Scientist: The target is a DUF6907 domain-containing protein from Streptomyces.

Target sequence: MTWPRSLAIDTVDHGTVVVPEPRWCTGHGWQVTPYLADVTHYSVPVKAAAMTEGHGLVEVMRARISHAPYAVKQPEPYPVVSVSADIHLDLDPAEARQVARALRVAALRLEQIAVEAARLRGGEGR

Starting minibinder: MRRYLKRIGNLIVYYDEDGNPVVLIERDELRRLLRRGFTAEELADYAAGAFEDIDEFREFLARL

Folding the sequences together gives this model.
Amino acid sequence: MTWPRSLAIDTVDHGTVVVPEPRWCTGHGWQVTPYLADVTHYSVPVKAAAMTEGHGLVEVMRARISHAPYAVKQPEPYPVVSVSADIHLDLDPAEARQVARALRVAALRLEQIAVEAARLRGGEGR
Amino acid sequence: MRRYLKRIGNLIVYYDEDGNPVVLIERDELRRLLRRGFTAEELADYAAGAFEDIDEFREFLARL
Repeated sequence: MTWPRSLAIDTVDHGTVVVPEPRWCTGHGWQVTPYLADVTHYSVPVKAAAMTEGHGLVEVMRARISHAPYAVKQPEPYPVVSVSADIHLDLDPAEARQVARALRVAALRLEQIAVEAARLRGGEGR
Repeated sequence: MRRYLKRIGNLIVYYDEDGNPVVLIERDELRRLLRRGFTAEELADYAAGAFEDIDEFREFLARL
């Protein structure tokens, strides 16, 4: 097991800070010069999708571990599950069944990542 | 049971034995994560546990 890495992040409000980077974090190339409170670690996302005839591949859910260790306005400085689910489609009945199957997979994957988030929080059920 | 993968350009989709897509992986993102030092075991979690035989997944990664 590799110990957590540290990384230097330029912030708007605290200059350059050295922060621990969890092993599960996929990196911060997307996060250019944040406020310290907005520094956020994300895991690899899990996804669920349906293959439909009329709309092709439809992603019904994406979820990942999210942690903002210095957040001030969110009183929970613990890893959480960040979920995105945004579909707006007119489906024929066969397509609706395909999406329904994808939503069942989505529920399973969300439950799995919720268990992992709980483990990262020390397993206390917060 | 027999899972399979299908490549659609940069997207790799894993299907379960019922034909449902259970994993969607971008090939370039998977390569980036490997370069960053993620192990096959860690990336199997990205696949939501779809690769219960980790050796199958390692063989797939070796062919990237």

All structures and binding effects here are computed, not measured.

What does L11I+R36A+E42K do in the first trial?

Colleague: Predicted binding is reduced, and no reliable pose emerges. In the starting design, binder Arg36 and Glu42 form salt bridges with target Glu21 and Arg23, respectively. Alanine cannot keep the first, and lysine puts like charges together at the second. Either could hurt, though the three substitutions aren't separated. The start remains the reference.

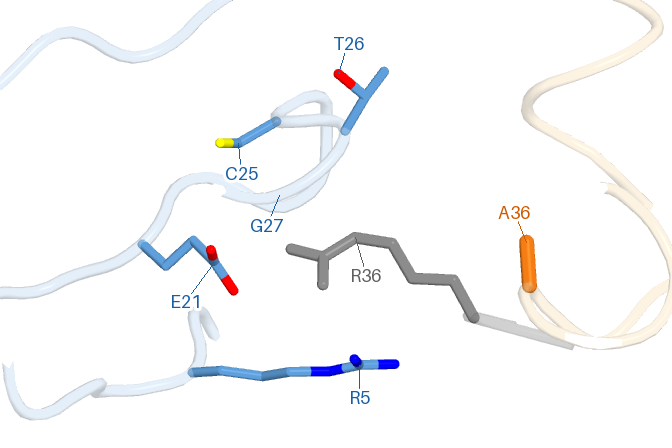
R36A laid onto the earlier pose near target Arg5, Glu21 and Thr26, with old side chains gray, new ones orange and target residues blue. In every panel, a dashed line is a polar contact in that particular model; the text goes by what most predictions agree on, which may be fewer bonds.

Scientist: And L24F+D45N+A47L?

Colleague: A predicted gain, making this the reference. On the binder's third strand, Phe24 keeps leucine's contacts with target Lys47, Ala49 and Leu57, adds Ala48 and Glu59, and makes a backbone hydrogen bond to Lys47. On its second helix, Leu47 reaches target Val44, while Asn45 makes no lasting contact. Broader packing plausibly helps, but the credit belongs to the set.

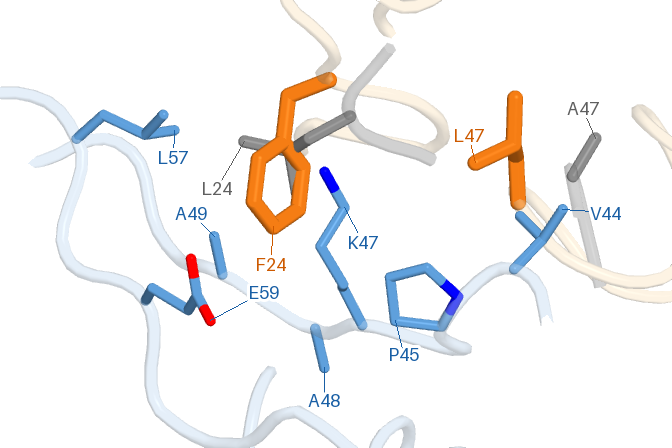
L24F and A47L with target Val44, Lys47, Ala49 and Leu57.

Scientist: What about P21D+A48Y?

Colleague: Predicted binding is essentially unchanged, so the reference stays. Binder loop residue 21 trades packing on target Ala49, Ala50, Met51 and Leu57 for a salt bridge with Arg109. Binder Tyr48 packs against target Val46, Arg109 and Gln112, where alanine only grazed Arg109. Gains and losses may cancel.

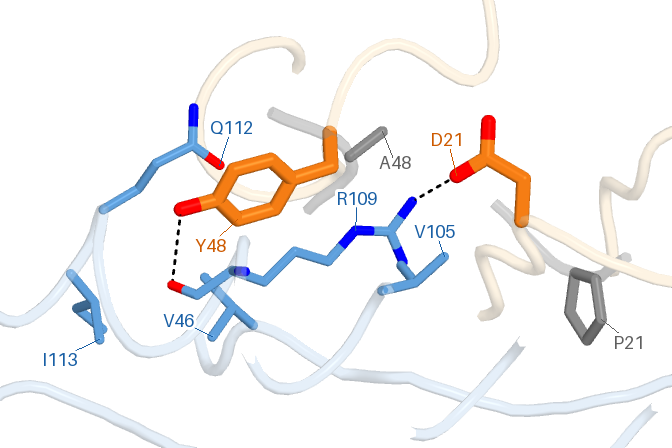
P21D and A48Y near target Val46, Arg109 and Gln112, with the old binder laid onto the new pose.

Scientist: How does R32M+Y46F fare?

Colleague: The calculation disfavors it. On the binder's first helix, Met32 loses arginine's hydrogen bond to the target Thr26 backbone. Binder Phe46 keeps target Val44 and gains a backbone hydrogen bond to Arg109, but leaves Ser43. Binder Pro21 also loses some packing, so the cause is hard to place.

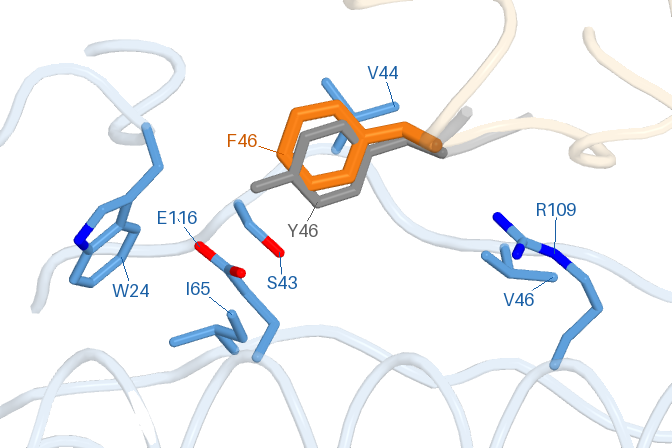
Y46F with target Ser43, Val44 and Arg109.

Scientist: F24R by itself?

Colleague: A large predicted loss, without a dependable pose. The binder's ring lay across target Ala49, Leu57 and their strand neighbors. A flexible, charged arginine probably suits that surface poorly, especially beside target Lys47.

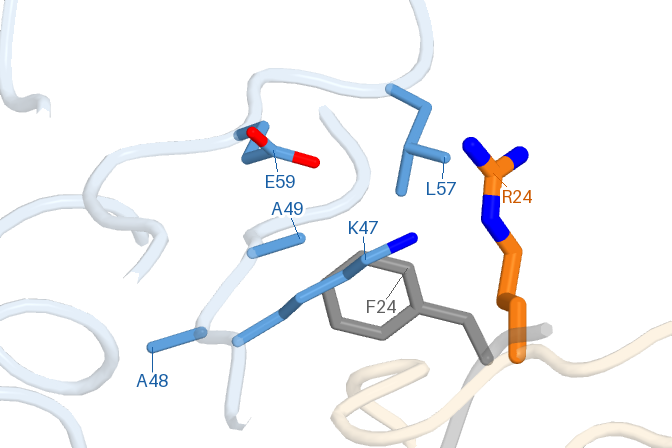
F24R with target Lys47, Ala49, Leu57 and Glu59.

Scientist: What happens with V23S+Y46K?

Colleague: Predicted binding is improved, and both carry forward. Binder Lys46 gives up tyrosine's contact with target Ser43 but still packs on Val44 and adds a salt bridge with Glu116. Binder Ser23 only brushes target Lys47, where valine had no steady partner. The charge pair is the likelier contributor, though it isn't isolated.

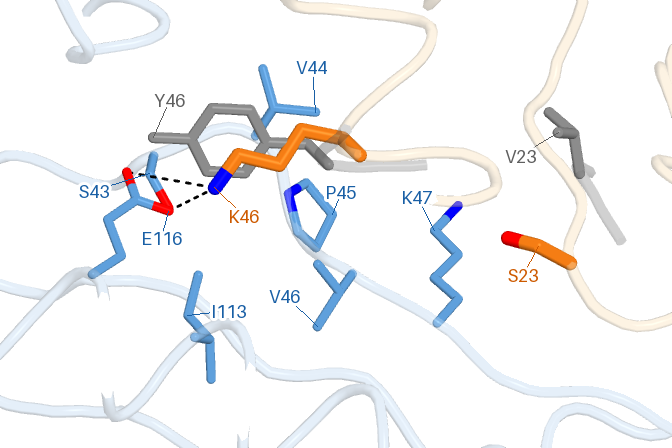
Y46K and V23S with target Val44, Lys47 and Glu116.

Scientist: And L5R+P21D+F24A?

Colleague: This is strongly disfavored by the calculation. Binder Ala24 keeps the backbone hydrogen bond to target Lys47 but none of the ring's packing. Binder Asp21 leaves target Ala50, Met51 and Leu57 for Val105 and Arg109, and binder position 5 has no steady contact either way. Since P21D was tolerated alongside A48Y, I suspect the missing ring.

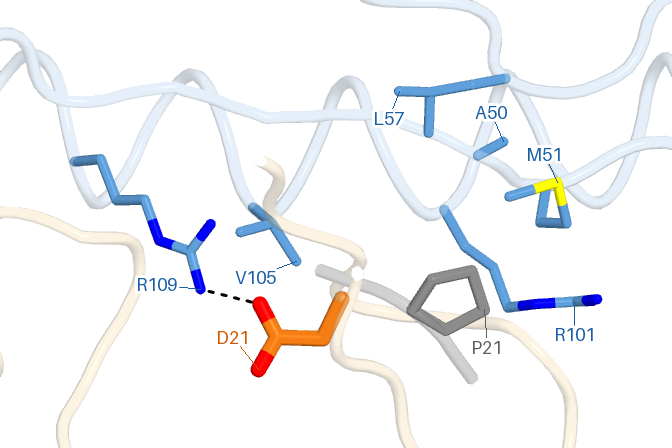
P21D with target Ala50, Met51, Val105 and Arg109.

Scientist: What comes of N20E+R36K+T39W?

Colleague: Predicted binding is sharply reduced, with no trustworthy pose. Binder Arg36 paired with target Glu21 and hydrogen-bonded to the Cys25 and Thr26 backbone, which lysine may not reproduce despite its charge. Binder Asn20 rested on target Arg101, and Thr39 skimmed target Arg23, where tryptophan might crowd. Any of these could contribute.

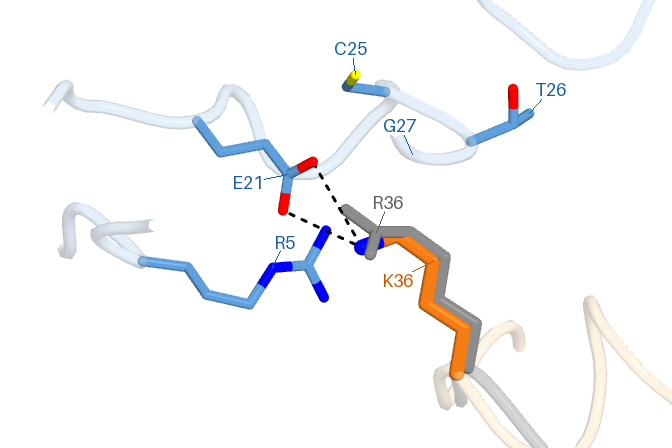
R36K with target Glu21, Cys25 and Thr26.

Scientist: E42N alone?

Colleague: The predicted loss is large. The binder's second helix loses its salt bridge with target Arg23, and binder Gly37 loses its backbone hydrogen bond to the same residue. Shorter, neutral asparagine finds no steady partner, suggesting that glutamate holds this arginine in place.

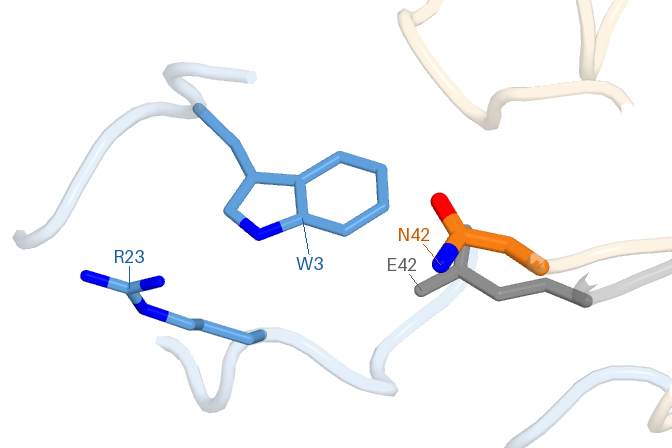
E42N with target Trp3 and Arg23.

Scientist: How about P21A?

Colleague: The calculation favors it, so it joins the reference. Binder Ala21 keeps target Ala50 and Met51 but drops proline's Leu57 contact and backbone hydrogen bond to Arg101. Those changes don't explain a gain; perhaps the loop settles better without proline's rigid ring.

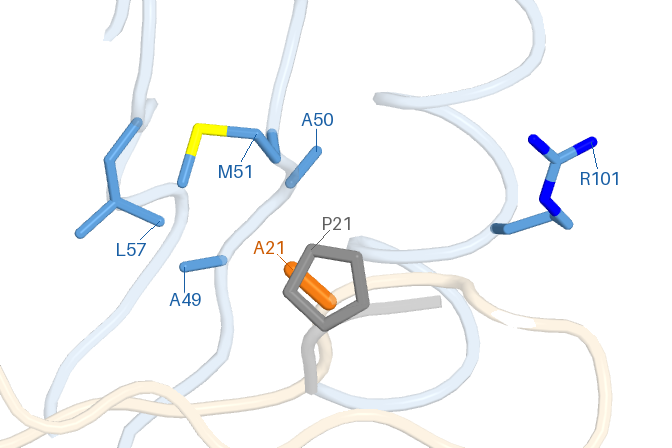
P21A with target Ala50, Met51, Leu57 and Arg101.

Scientist: Then L11M+A21V?

Colleague: That gives a predicted loss. Binder Val21 adds packing on target Ala49 and Leu57, but binder Val22 loses its backbone-to-backbone hydrogen bond with Ala49. Binder Met11, like leucine, hardly reaches target Leu57. Branched valine may disturb the strand pairing, though it isn't tested alone.

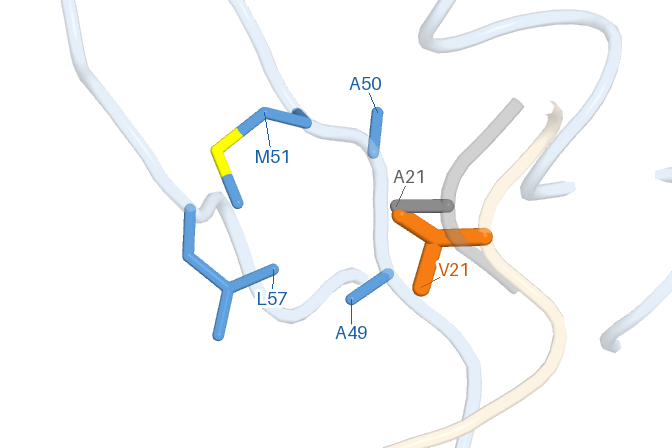
A21V with target Ala49, Ala50, Met51 and Leu57.

Scientist: What does N20E do on its own?

Colleague: Predicted binding holds about level, and the reference keeps asparagine. Either binder loop residue packs on target Arg101, and no salt bridge forms. This points toward R36K or T39W as the cause of the earlier loss.

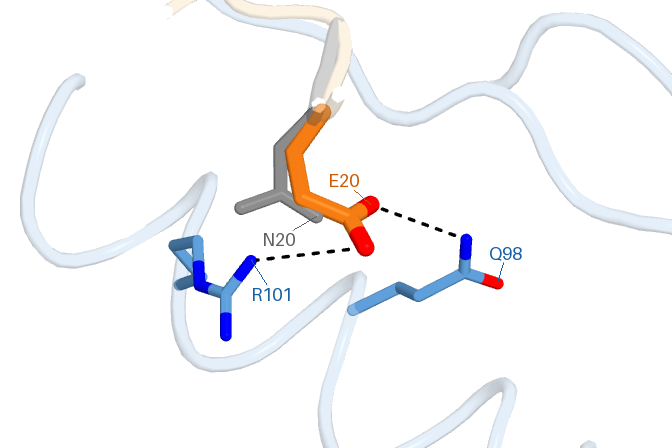
N20E with target Gln98 and Arg101.

Scientist: And V22E?

Colleague: A predicted gain gives us a new reference. Binder Glu22 keeps valine's backbone pairing with target Ala49 and packing on Val105, and adds a salt bridge with Arg109. Its carbon stem apparently supplies the packing while its tip meets the charge. Binder Glu26 also pairs with target Lys47, and binder Asn45 gains a hydrogen bond to target Gln112.

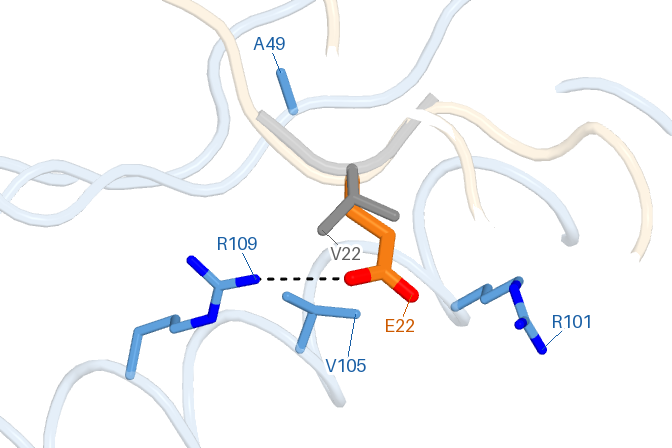
V22E with target Ala49, Val105 and Arg109.

Scientist: What about E22W?

Colleague: Predicted binding is greatly reduced. Binder Trp22 keeps the backbone pairing but leaves target Val105 and Arg109 to lie on Ala49 and Met51. Binder Ala21 loses target Ala50 and Met51, so the bulky ring seems to displace its neighbor as well as forfeiting the salt bridge.

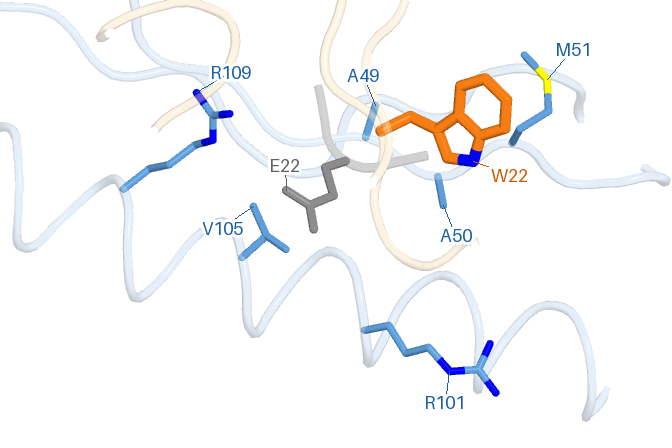
E22W with target Ala49, Met51, Val105 and Arg109.

Scientist: How does L11N compare?

Colleague: There is little predicted change, so leucine stays. Either residue on the binder's second strand packs against target Leu57. Binder Val13 gains contact there, while binder Asn45 loses its hydrogen bonds to target Gln112. Position 11 appears fairly tolerant.

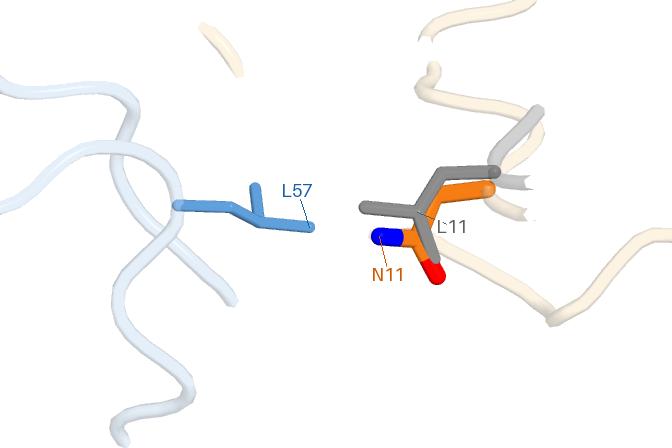
L11N with target Leu57.

Scientist: And A21D?

Colleague: It is heavily disfavored by the calculation. Binder Asp21 still touches target Ala50 but swaps packing on Met51 for a hydrogen bond to its backbone, and the binder's Glu26 loses target Lys47. Earlier, aspartate here reached target Arg109. With binder Glu22 now paired there, a second acid may lack a compensating charge.

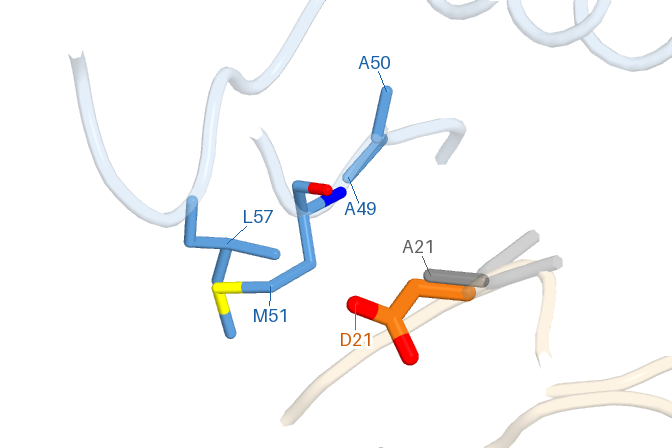
A21D with target Ala49, Ala50 and Met51.

Scientist: What does F24N do?

Colleague: It brings a large predicted loss. Binder Asn24 makes a backbone hydrogen bond to target Lys47, but of the ring's packing partners keeps only Leu57. Binder Glu22 also leaves target Val105, and the Lys47 salt bridge disappears. As with arginine and alanine, broad nonpolar coverage seems to be what is missing.

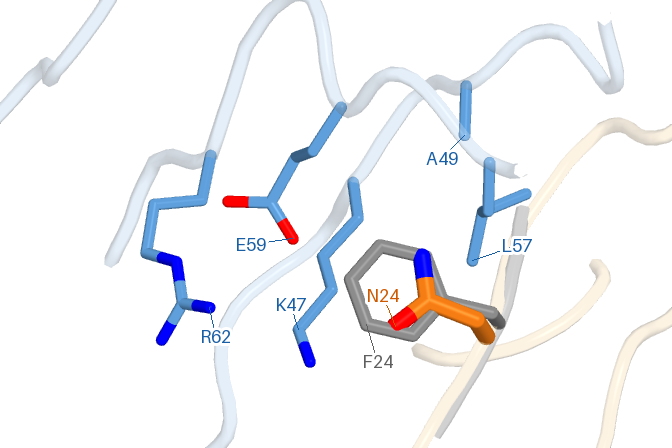
F24N with target Lys47, Ala49, Leu57 and Glu59.

Scientist: Which design is best overall?

Colleague: The reference reached with V22E, carrying P21A+V22E+V23S+L24F+D45N+Y46K+A47L. Its predicted binding is much improved over the start, and its modelled interface is confident.

Final sequence: MRRYLKRIGNLIVYYDEDGNAESFIERDELRRLLRRGFTAEELANKLAGAFEDIDEFREFLARL

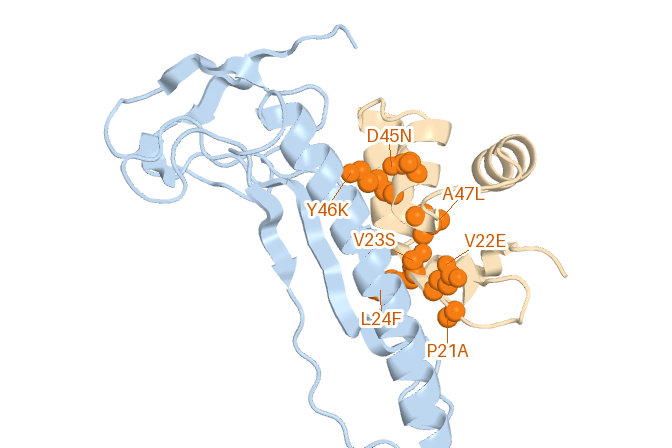
The final complex, with the target pale blue, the binder pale orange and side chains that differ from the start as orange spheres.

Scientist: So what does this target want from a binder?

Colleague: The predictions favor nonpolar coverage of its strands, surrounded by matched charges. That means phenylalanine at binder position 24 over target Ala49 and Leu57, and small alanine at binder 21 against target Ala50 and Met51. Glutamate at binder 22 pairs its backbone with target Ala49 while reaching Arg109, and glutamate at binder 42 holds target Arg23.

With support only from combined substitutions, they also favor lysine at binder 46 for target Glu116, and arginines at binder 32 and 36 for the target's Thr26 loop and Glu21. Binder Leu33 and Phe38 pack around that loop, but are untested.

They disfavor small or polar replacements at binder 24, tryptophan at 22, aspartate at 21 beside Glu22, and removing the charge at 42. Extra contacts alone don't ensure a predicted gain, particularly when backbone pairing or a salt bridge is lost.